# Reading an antibody interface on cyanobacterial thioredoxin

The surface this antibody covers is a patchwork of loops and the beginning of a helix. It offers an exposed proline and tryptophan, several backbone groups open to hydrogen bonding, and a scattering of charged side chains. It belongs to thioredoxin from Cyanobacteriota, a small protein that reduces disulfide bonds in other proteins.

Target sequence: MSTVPYIKDSEFDSILTYEGPVVVDFTAPWCGPCRKISPLMEQLAEDYKDRVQVVKIDIDADKATAKKYTIRSIPAVLIFKGGELVENIVGVAPYEKFTAALEQQLQG

The binder is an antibody Fv, made of the variable domains of a heavy chain (HC) and a light chain (LC).

Starting design: VH: QVQLVQSGAEVKKPGASVKVSCKASGYTFLGHNLNWMRQAPGQGLEWMGWINPELGKTKYADKFQGRVTFTLDTSISTAYMELSRLRSDDTAVYYCARTDDDSESFDYWGQGTLVTVSS VL: DVVMTQSPLSLPVTLGQPASISCRSSQSLDDDYFFDSLHWYLQKPGQSPQLLIYKVSNRASGVPDRFSGSGSGTDFTLKISRVEAEDVGVYYCMQSLKGIPTFGQGTKLEIK

Predicted starting complex, target first:
Amino acid sequence: MSTVPYIKDSEFDSILTYEGPVVVDFTAPWCGPCRKISPLMEQLAEDYKDRVQVVKIDIDADKATAKKYTIRSIPAVLIFKGGELVENIVGVAPYEKFTAALEQQLQG
Amino acid sequence: QVQLVQSGAEVKKPGASVKVSCKASGYTFLGHNLNWMRQAPGQGLEWMGWINPELGKTKYADKFQGRVTFTLDTSISTAYMELSRLRSDDTAVYYCARTDDDSESFDYWGQGTLVTVSS
Amino acid sequence: DVVMTQSPLSLPVTLGQPASISCRSSQSLDDDYFFDSLHWYLQKPGQSPQLLIYKVSNRASGVPDRFSGSGSGTDFTLKISRVEAEDVGVYYCMQSLKGIPTFGQGTKLEIK
């Protein structure tokens, strides 16, 4: 998968049933700093193809999930495993912060 | 050197449409939103909307909804603003501006395009 | 829409003296998704606007340190410690909360 898909709030519970970590990028089409995260999410999806699911939520179009997890600023990247939130990375961060978080979850 | 170069001045009659171009250079065109503003003679700045070239999504200010359309030609790194059903109070200088990577601020602006609407 | 109100609208200043421009928003800019979504632009006579200050207090590239911004919530201030002739023009604040920016009315700075 070469492009990280956007999901709707209605799809969120379904995506969390994935076997393996799920990375959720909370973003908006008007958010300048979010563009620094987007290429990292594309790279993450490619580097962890078939082991990790990476998706985006547009917080203007789909507000319920952001409210549920108390997203107060964007960009914000939340990582889930087994349906449970295991990491919350707020703001612009280097690629290595995301890979370290995923490697921790893939080791068990 | 980031540049936004707009098309030249236009004179239109009421009821017509105008299409202003904004050619970008010096940066990755898909990597930044473009905004359109206008400024009537002697007046302040008014935001008209933005286009996200990566996603093809647009947002129009309520005042212009239904009269304005933003389009792109990504092969030549150019954005367009078309305003229809022109009125005399649409006489203004129209600007394009790029959204900054680190904020929602507009860090580079085009030179402006004067559109005059008169009988 | 968030209404931005600047004062004063006209600001005559003696060269070398300080200047201060106020910008007030109709809603707190500390709202749900972003903080510090307040920016300042200068439009010199006959020119396009140029970014001066972003996110309340950060100077854009090439902007002299005599310019500073401050504020939070609904009240924001742009200060010029020593006005120079090149500072003449119209200053605009802009909020960008939730991706729908609005501008203040502008403050025209003139040398008296």

Nothing here has been tested at the bench: all structures and all effects on binding are a model's predictions. Each mutant is compared with the parent sequence, meaning the best design up to that point. Numbering runs sequentially along each chain. Binder residues carry HC or LC, and all others belong to the target.

## The heavy chain around target Pro29 and Arg35

The first mutant pairs HC p.Gly31Lys with HC p.Asn33Asp in CDR-H1, and it ranks far worse. In the parent sequence, the backbone of HC Gly31 hydrogen bonds to target Arg35, while HC Asn33 bonds to both Arg35 and the backbone of Pro29. The mutant cannot be placed reliably on the target, so there are no new contacts to read. A lysine might repel Arg35, and aspartate lacks the hydrogen bond donor of asparagine, but neither replacement can be blamed alone.

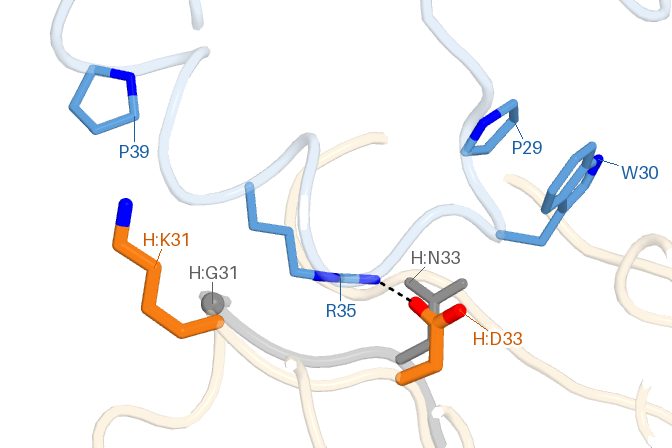
HC p.Gly31Lys and HC p.Asn33Asp with target Pro29, Trp30 and Arg35, showing old side chains in gray, new ones in orange and target residues in blue. Here and below, any dashes link polar atoms that lie close in one sampled model; the text counts only contacts that most of the models share.

With HC p.Leu55Trp, in CDR-H2, predicted binding is much weaker. HC Leu55 rests against target Tyr6 and Pro29, whereas the tryptophan version yields no trustworthy arrangement of the complex. A plausible reading is that the indole ring is too large for this spot.

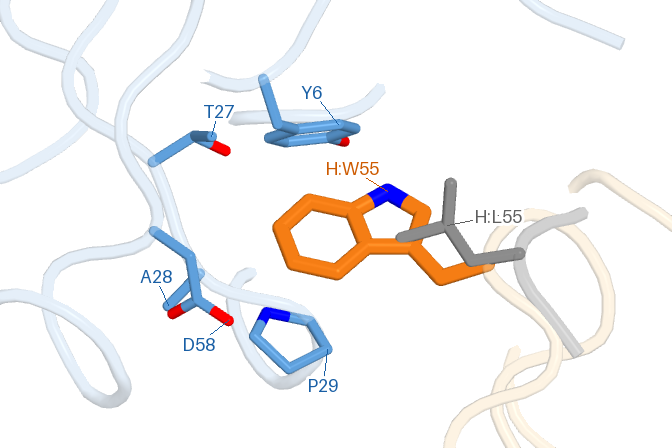
HC p.Leu55Trp with target Tyr6, Pro29 and Asp58.

Combining HC p.Leu30Phe with LC p.Phe34Met is predicted to be neutral. In CDR-L1, LC Phe34 only grazes target Arg72, while the methionine settles against Trp30 and Pro33. HC Asp101 also gains contact with Gly32, and LC Tyr33 with Ile74. In CDR-H1, however, HC positions 30 and 31 lose their backbone hydrogen bonds to Arg35. The gains and losses may cancel.

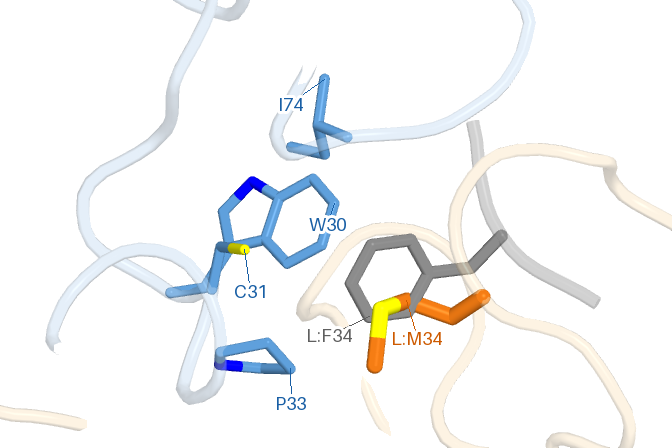
LC p.Phe34Met with target Trp30, Cys31, Pro33 and Ile74.

The replacement HC p.Leu55Glu ranks worse. The glutamate lies against target Tyr6 and hydrogen bonds to it, but gives up the leucine's contact with Pro29. The new bond may not repay that loss, or the cost of bringing a negative charge to a partly nonpolar patch near target Asp58.

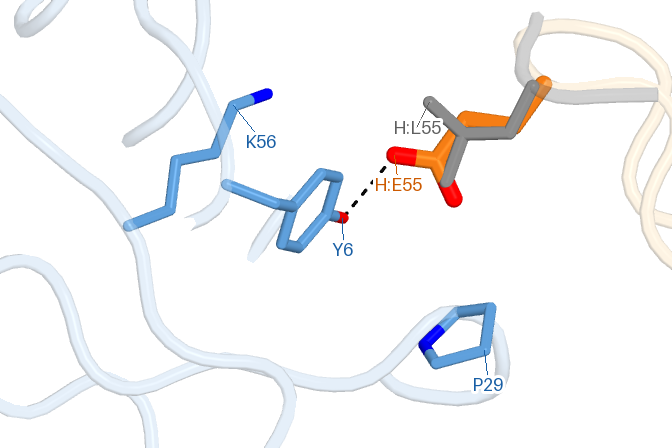
HC p.Leu55Glu with target Tyr6, Pro29 and Lys56.

## CDR-H3 at the helix, CDR-H2 at the loop

HC p.Asp101Glu, in CDR-H3, leaves the ranking about where it is. The aspartate only brushes target Gly32, Pro33 and Lys36 at the start of the helix. The longer glutamate reaches Gly32 and forms a salt bridge with Arg35. Exposed salt bridges often return little more than it costs to strip water from their charges, which could be the case here.

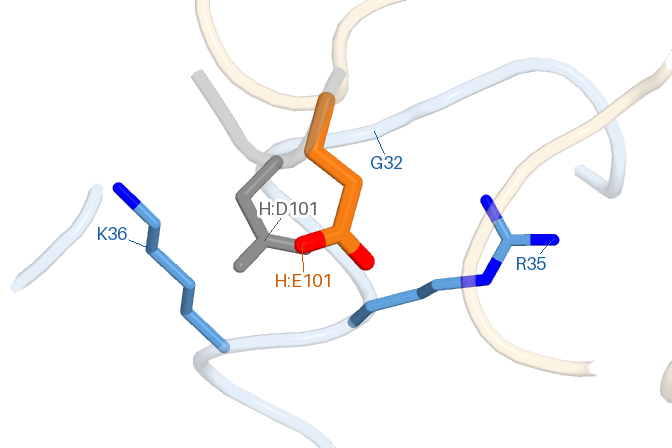
HC p.Asp101Glu with target Gly32, Arg35 and Lys36.

Next door, HC p.Asp100Asn is predicted to be neutral. Both side chains make only glancing contact with target Gly32. Elsewhere, HC Asp101 gains contact with Lys36, while HC Gly31 and HC Asn52 lose hydrogen bonds to Arg35, shifts that do not show up in the ranking.

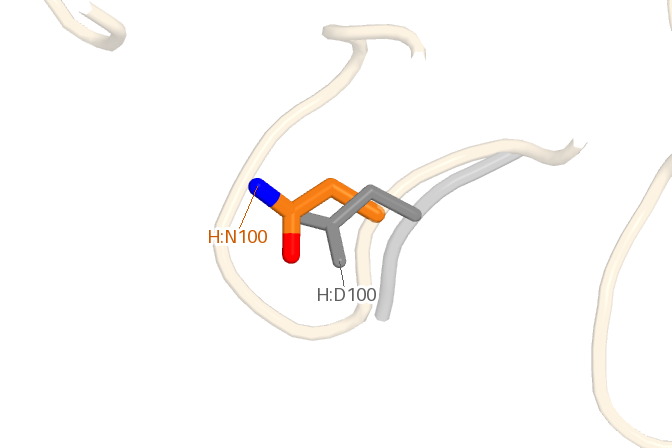
HC p.Asp100Asn, with no target residue near enough to draw.

Back in CDR-H2, HC p.Leu55Gln ranks level with the parent sequence. Glutamine hydrogen bonds to target Tyr6, as glutamate does, but it is uncharged and keeps the leucine's contact with Pro29. The position therefore seems to accept a polar group more readily than a negative charge or a bulky ring.

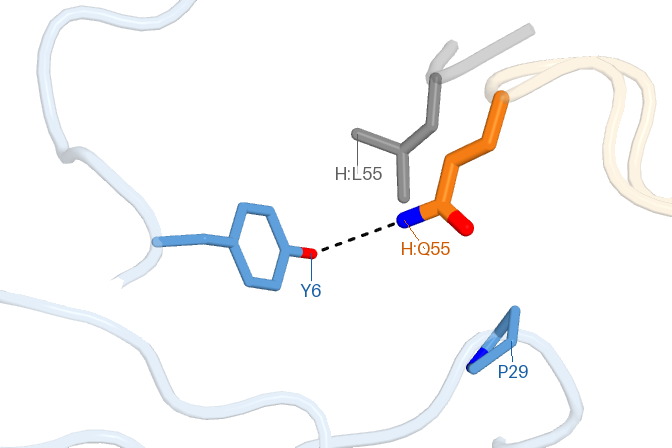
HC p.Leu55Gln with target Tyr6 and Pro29.

In CDR-H3, HC p.Asp101Asn is predicted to be beneficial. Where the aspartate skims the helix, the asparagine sits against target Gly32 and Arg35, and HC Glu104 picks up contact with Pro33. Removing an acid beside an arginine and a lysine might look costly, but a close fit by a neutral amide appears to be worth more here than charge pairing. HC Asn101 joins the parent sequence.

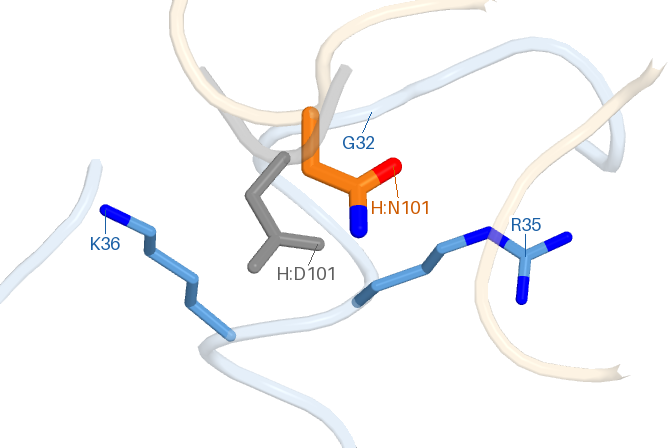
HC p.Asp101Asn with target Gly32, Arg35 and Lys36.

## CDR-L1 and the loop around target Arg72

With LC p.Phe35Arg, predicted binding is stronger. Neither the phenylalanine nor the arginine holds a consistent contact with the target at this stage, and HC Leu30 loses its backbone hydrogen bond to target Arg35. The contacts do not explain the gain. LC Arg35 is carried forward alongside HC Asn101.

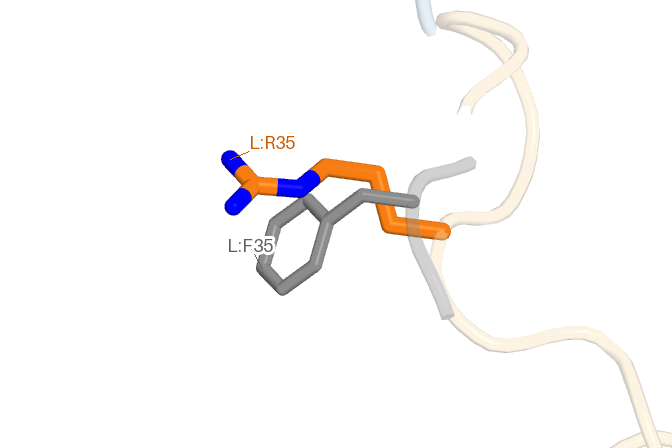
LC p.Phe35Arg, with no target residue within drawing range.

The mutant LC p.Asp32Trp ranks about the same as this parent sequence. The aspartate lies against target Arg72 and forms a salt bridge with it, whereas the tryptophan leans on Ser73. HC Leu30 also regains its backbone bond to target Arg35. One set of interactions seems to substitute for another, and the aspartate stays.

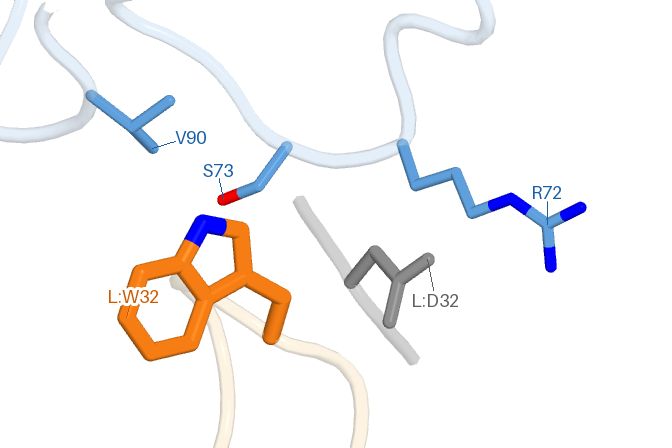
LC p.Asp32Trp with target Arg72, Ser73 and Val90.

## The side chains facing target Arg35

HC p.Glu54Arg, in CDR-H2, is predicted to be strongly deleterious. The glutamate forms a salt bridge with target Arg35, and the replacement puts a second positive charge beside that arginine. HC Asn52 loses its hydrogen bond to the same residue, and HC Glu104 its packing against Gly32. Repulsion probably contributes, although a charge reversal cannot separate that from the loss of attraction.

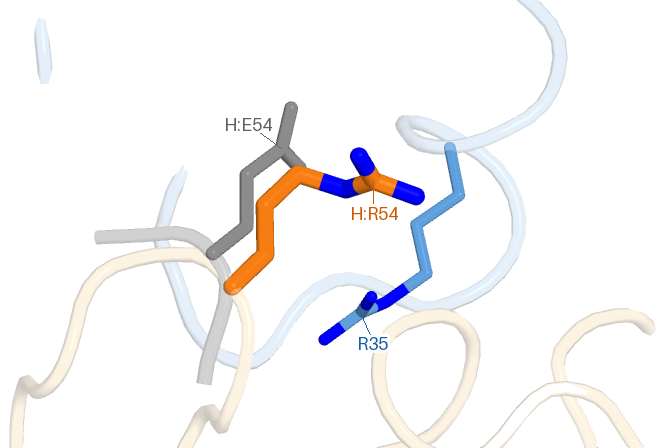
HC p.Glu54Arg with target Arg35.

At the same position, HC p.Glu54Val ranks far worse than the parent sequence. Valine makes no lasting contact with the target, so the salt bridge disappears, and the bond from HC Asn52 to target Arg35 goes with it. A restored backbone bond from HC Leu30 does not compensate. Since valine is uncharged, the likely lesson of both mutants is that the glutamate itself matters, perhaps by holding the arginine where HC Asn52 can reach it.

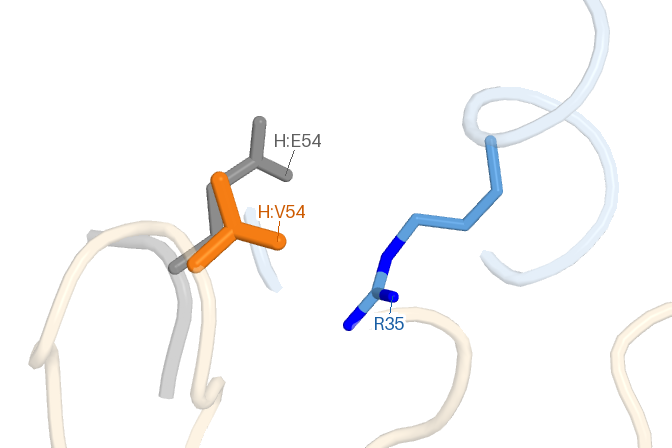
HC p.Glu54Val with target Arg35.

For HC p.Asn101Thr, in CDR-H3, predicted binding is weaker. Threonine touches target Gly32 and Arg35 just as asparagine does, so the contacts offer no explanation. Being uncharged is apparently not enough to match asparagine, and threonine's branching next to the backbone may suit the loop less well.

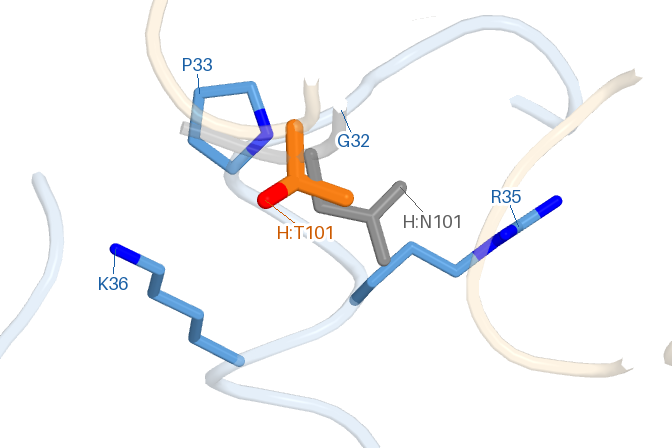
HC p.Asn101Thr with target Gly32, Pro33, Arg35 and Lys36.

## The light chain loops

The pair LC p.Asp31Gly and LC p.Pro101Ala, in CDR-L1 and CDR-L3 respectively, ranks better. Neither position is in steady contact with the target before or after. The change appears at LC Tyr33, which now rests against target Ile71 and hydrogen bonds to its backbone. Adding a glycine and removing a proline both give a backbone more freedom, which may let the tyrosine settle in. Their separate contributions are unknown, and both enter the parent sequence.

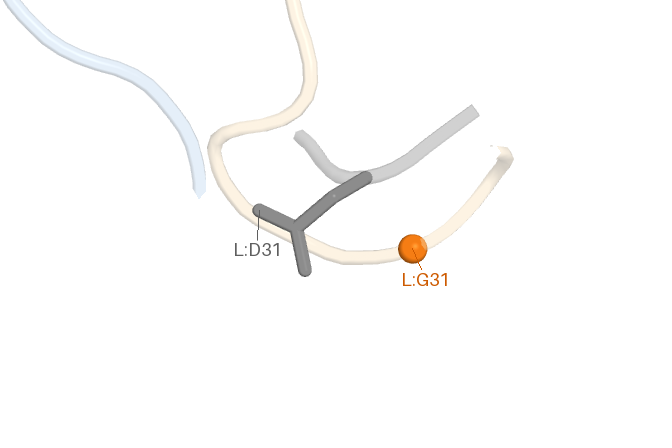
LC p.Asp31Gly, with no target residue close enough to show.

## Around target Pro29 and Trp30

Together, HC p.Leu30Glu and HC p.Leu55Ile are predicted to be neutral. HC Leu30 hardly reaches target Arg35, while the glutamate bonds to it through the backbone, an interaction that needs no acidic side chain. The isoleucine covers Pro29 as HC Leu55 does, and LC Lys98 gains a salt bridge with Asp60. The added contacts bring no clear advantage, so neither replacement is kept.

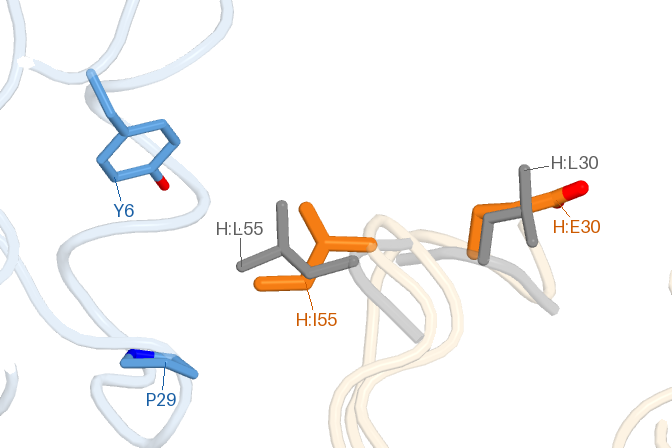
HC p.Leu55Ile and HC p.Leu30Glu with target Tyr6 and Pro29.

In CDR-H1, HC p.Asn33Gln is predicted to be deleterious. The asparagine hydrogen bonds to target Arg35 and the backbone of Pro29. Glutamine makes neither bond and only skims those residues and Trp30. The amide group is the same, so one extra methylene probably carries it out of position.

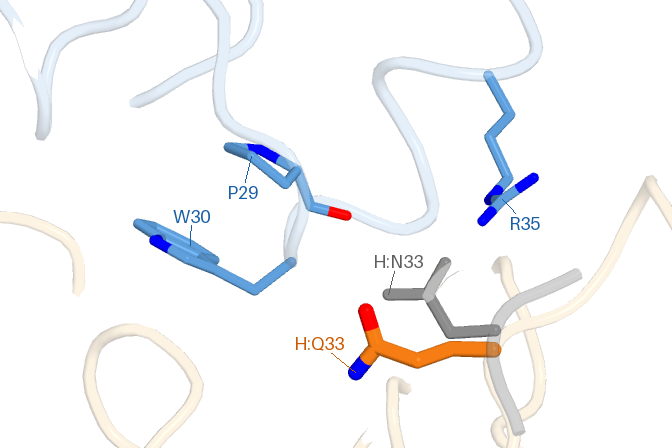
HC p.Asn33Gln with target Pro29, Trp30 and Arg35.

LC p.Lys98Met, in CDR-L3, leaves predicted binding essentially unchanged. Both side chains lie against target Trp30, suggesting that this contact uses the lysine's hydrocarbon stem more than its charged tip. The parent sequence keeps the lysine.

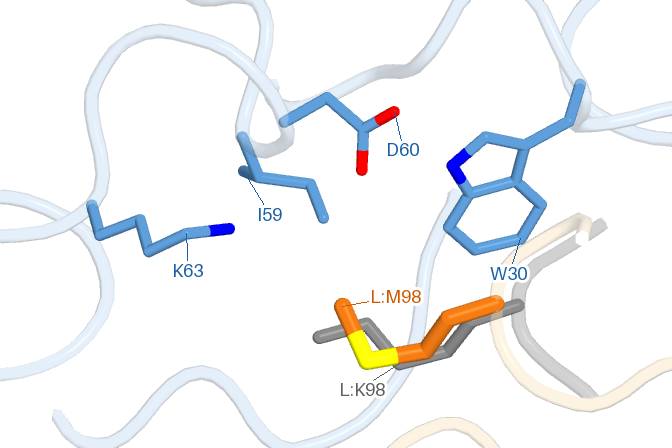
LC p.Lys98Met with target Trp30, Ile59, Asp60 and Lys63.

## The interface as a whole

The best design of the series carries HC p.Asp101Asn, LC p.Asp31Gly, LC p.Phe35Arg and LC p.Pro101Ala. It ranks far better than the starting design, and its interface is predicted with confidence.

Final design: VH: QVQLVQSGAEVKKPGASVKVSCKASGYTFLGHNLNWMRQAPGQGLEWMGWINPELGKTKYADKFQGRVTFTLDTSISTAYMELSRLRSDDTAVYYCARTDNDSESFDYWGQGTLVTVSS VL: DVVMTQSPLSLPVTLGQPASISCRSSQSLDGDYFRDSLHWYLQKPGQSPQLLIYKVSNRASGVPDRFSGSGSGTDFTLKISRVEAEDVGVYYCMQSLKGIATFGQGTKLEIK

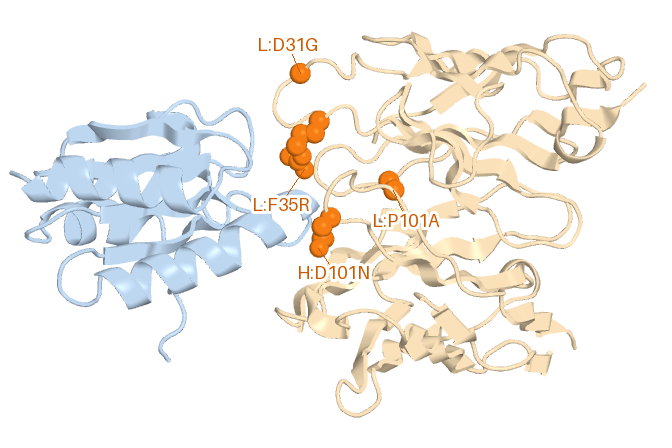
The whole final complex, with the target in pale blue, the binder in pale orange and the side chains that differ from the start as orange spheres.

The predictions favor a binder that surrounds target Arg35 with well-placed polar partners. HC Glu54 supplies the negative charge, HC Gly31 offers its backbone, and the short amides of HC Asn33 and HC Asn52 link the arginine to the backbone of Pro29. At HC position 101, asparagine ranks best of the side chains tried. At HC position 55, the preference is for a medium-sized, uncharged residue that stays against Pro29.

Several other contacts persist, though no mutant tests them. HC Trp50 covers target Pro29 and Trp30, HC Lys57 pairs with Asp58, HC Asp102 pairs with Lys36, and HC Glu104 bonds to the backbone of Gly32.

On the light chain, the favored arrangement lays LC Tyr33 against target Ile59 and the stretch from Ile71 to Ile74, with LC Gly31 and LC Ala101 present as a pair. LC Arg35 hydrogen bonds to the backbone of Ile74 in the final model. LC position 32 accepts aspartate or tryptophan, and LC position 98 can meet Trp30 with lysine or methionine.

The predictions argue against removing or reversing the charge of HC Glu54, lengthening HC Asn33, or combining HC Lys31 with HC Asp33. They also disfavor tryptophan or glutamate at HC position 55, and threonine in place of HC Asn101. On this surface, an extra modelled salt bridge or hydrogen bond is not by itself a reason to expect stronger binding.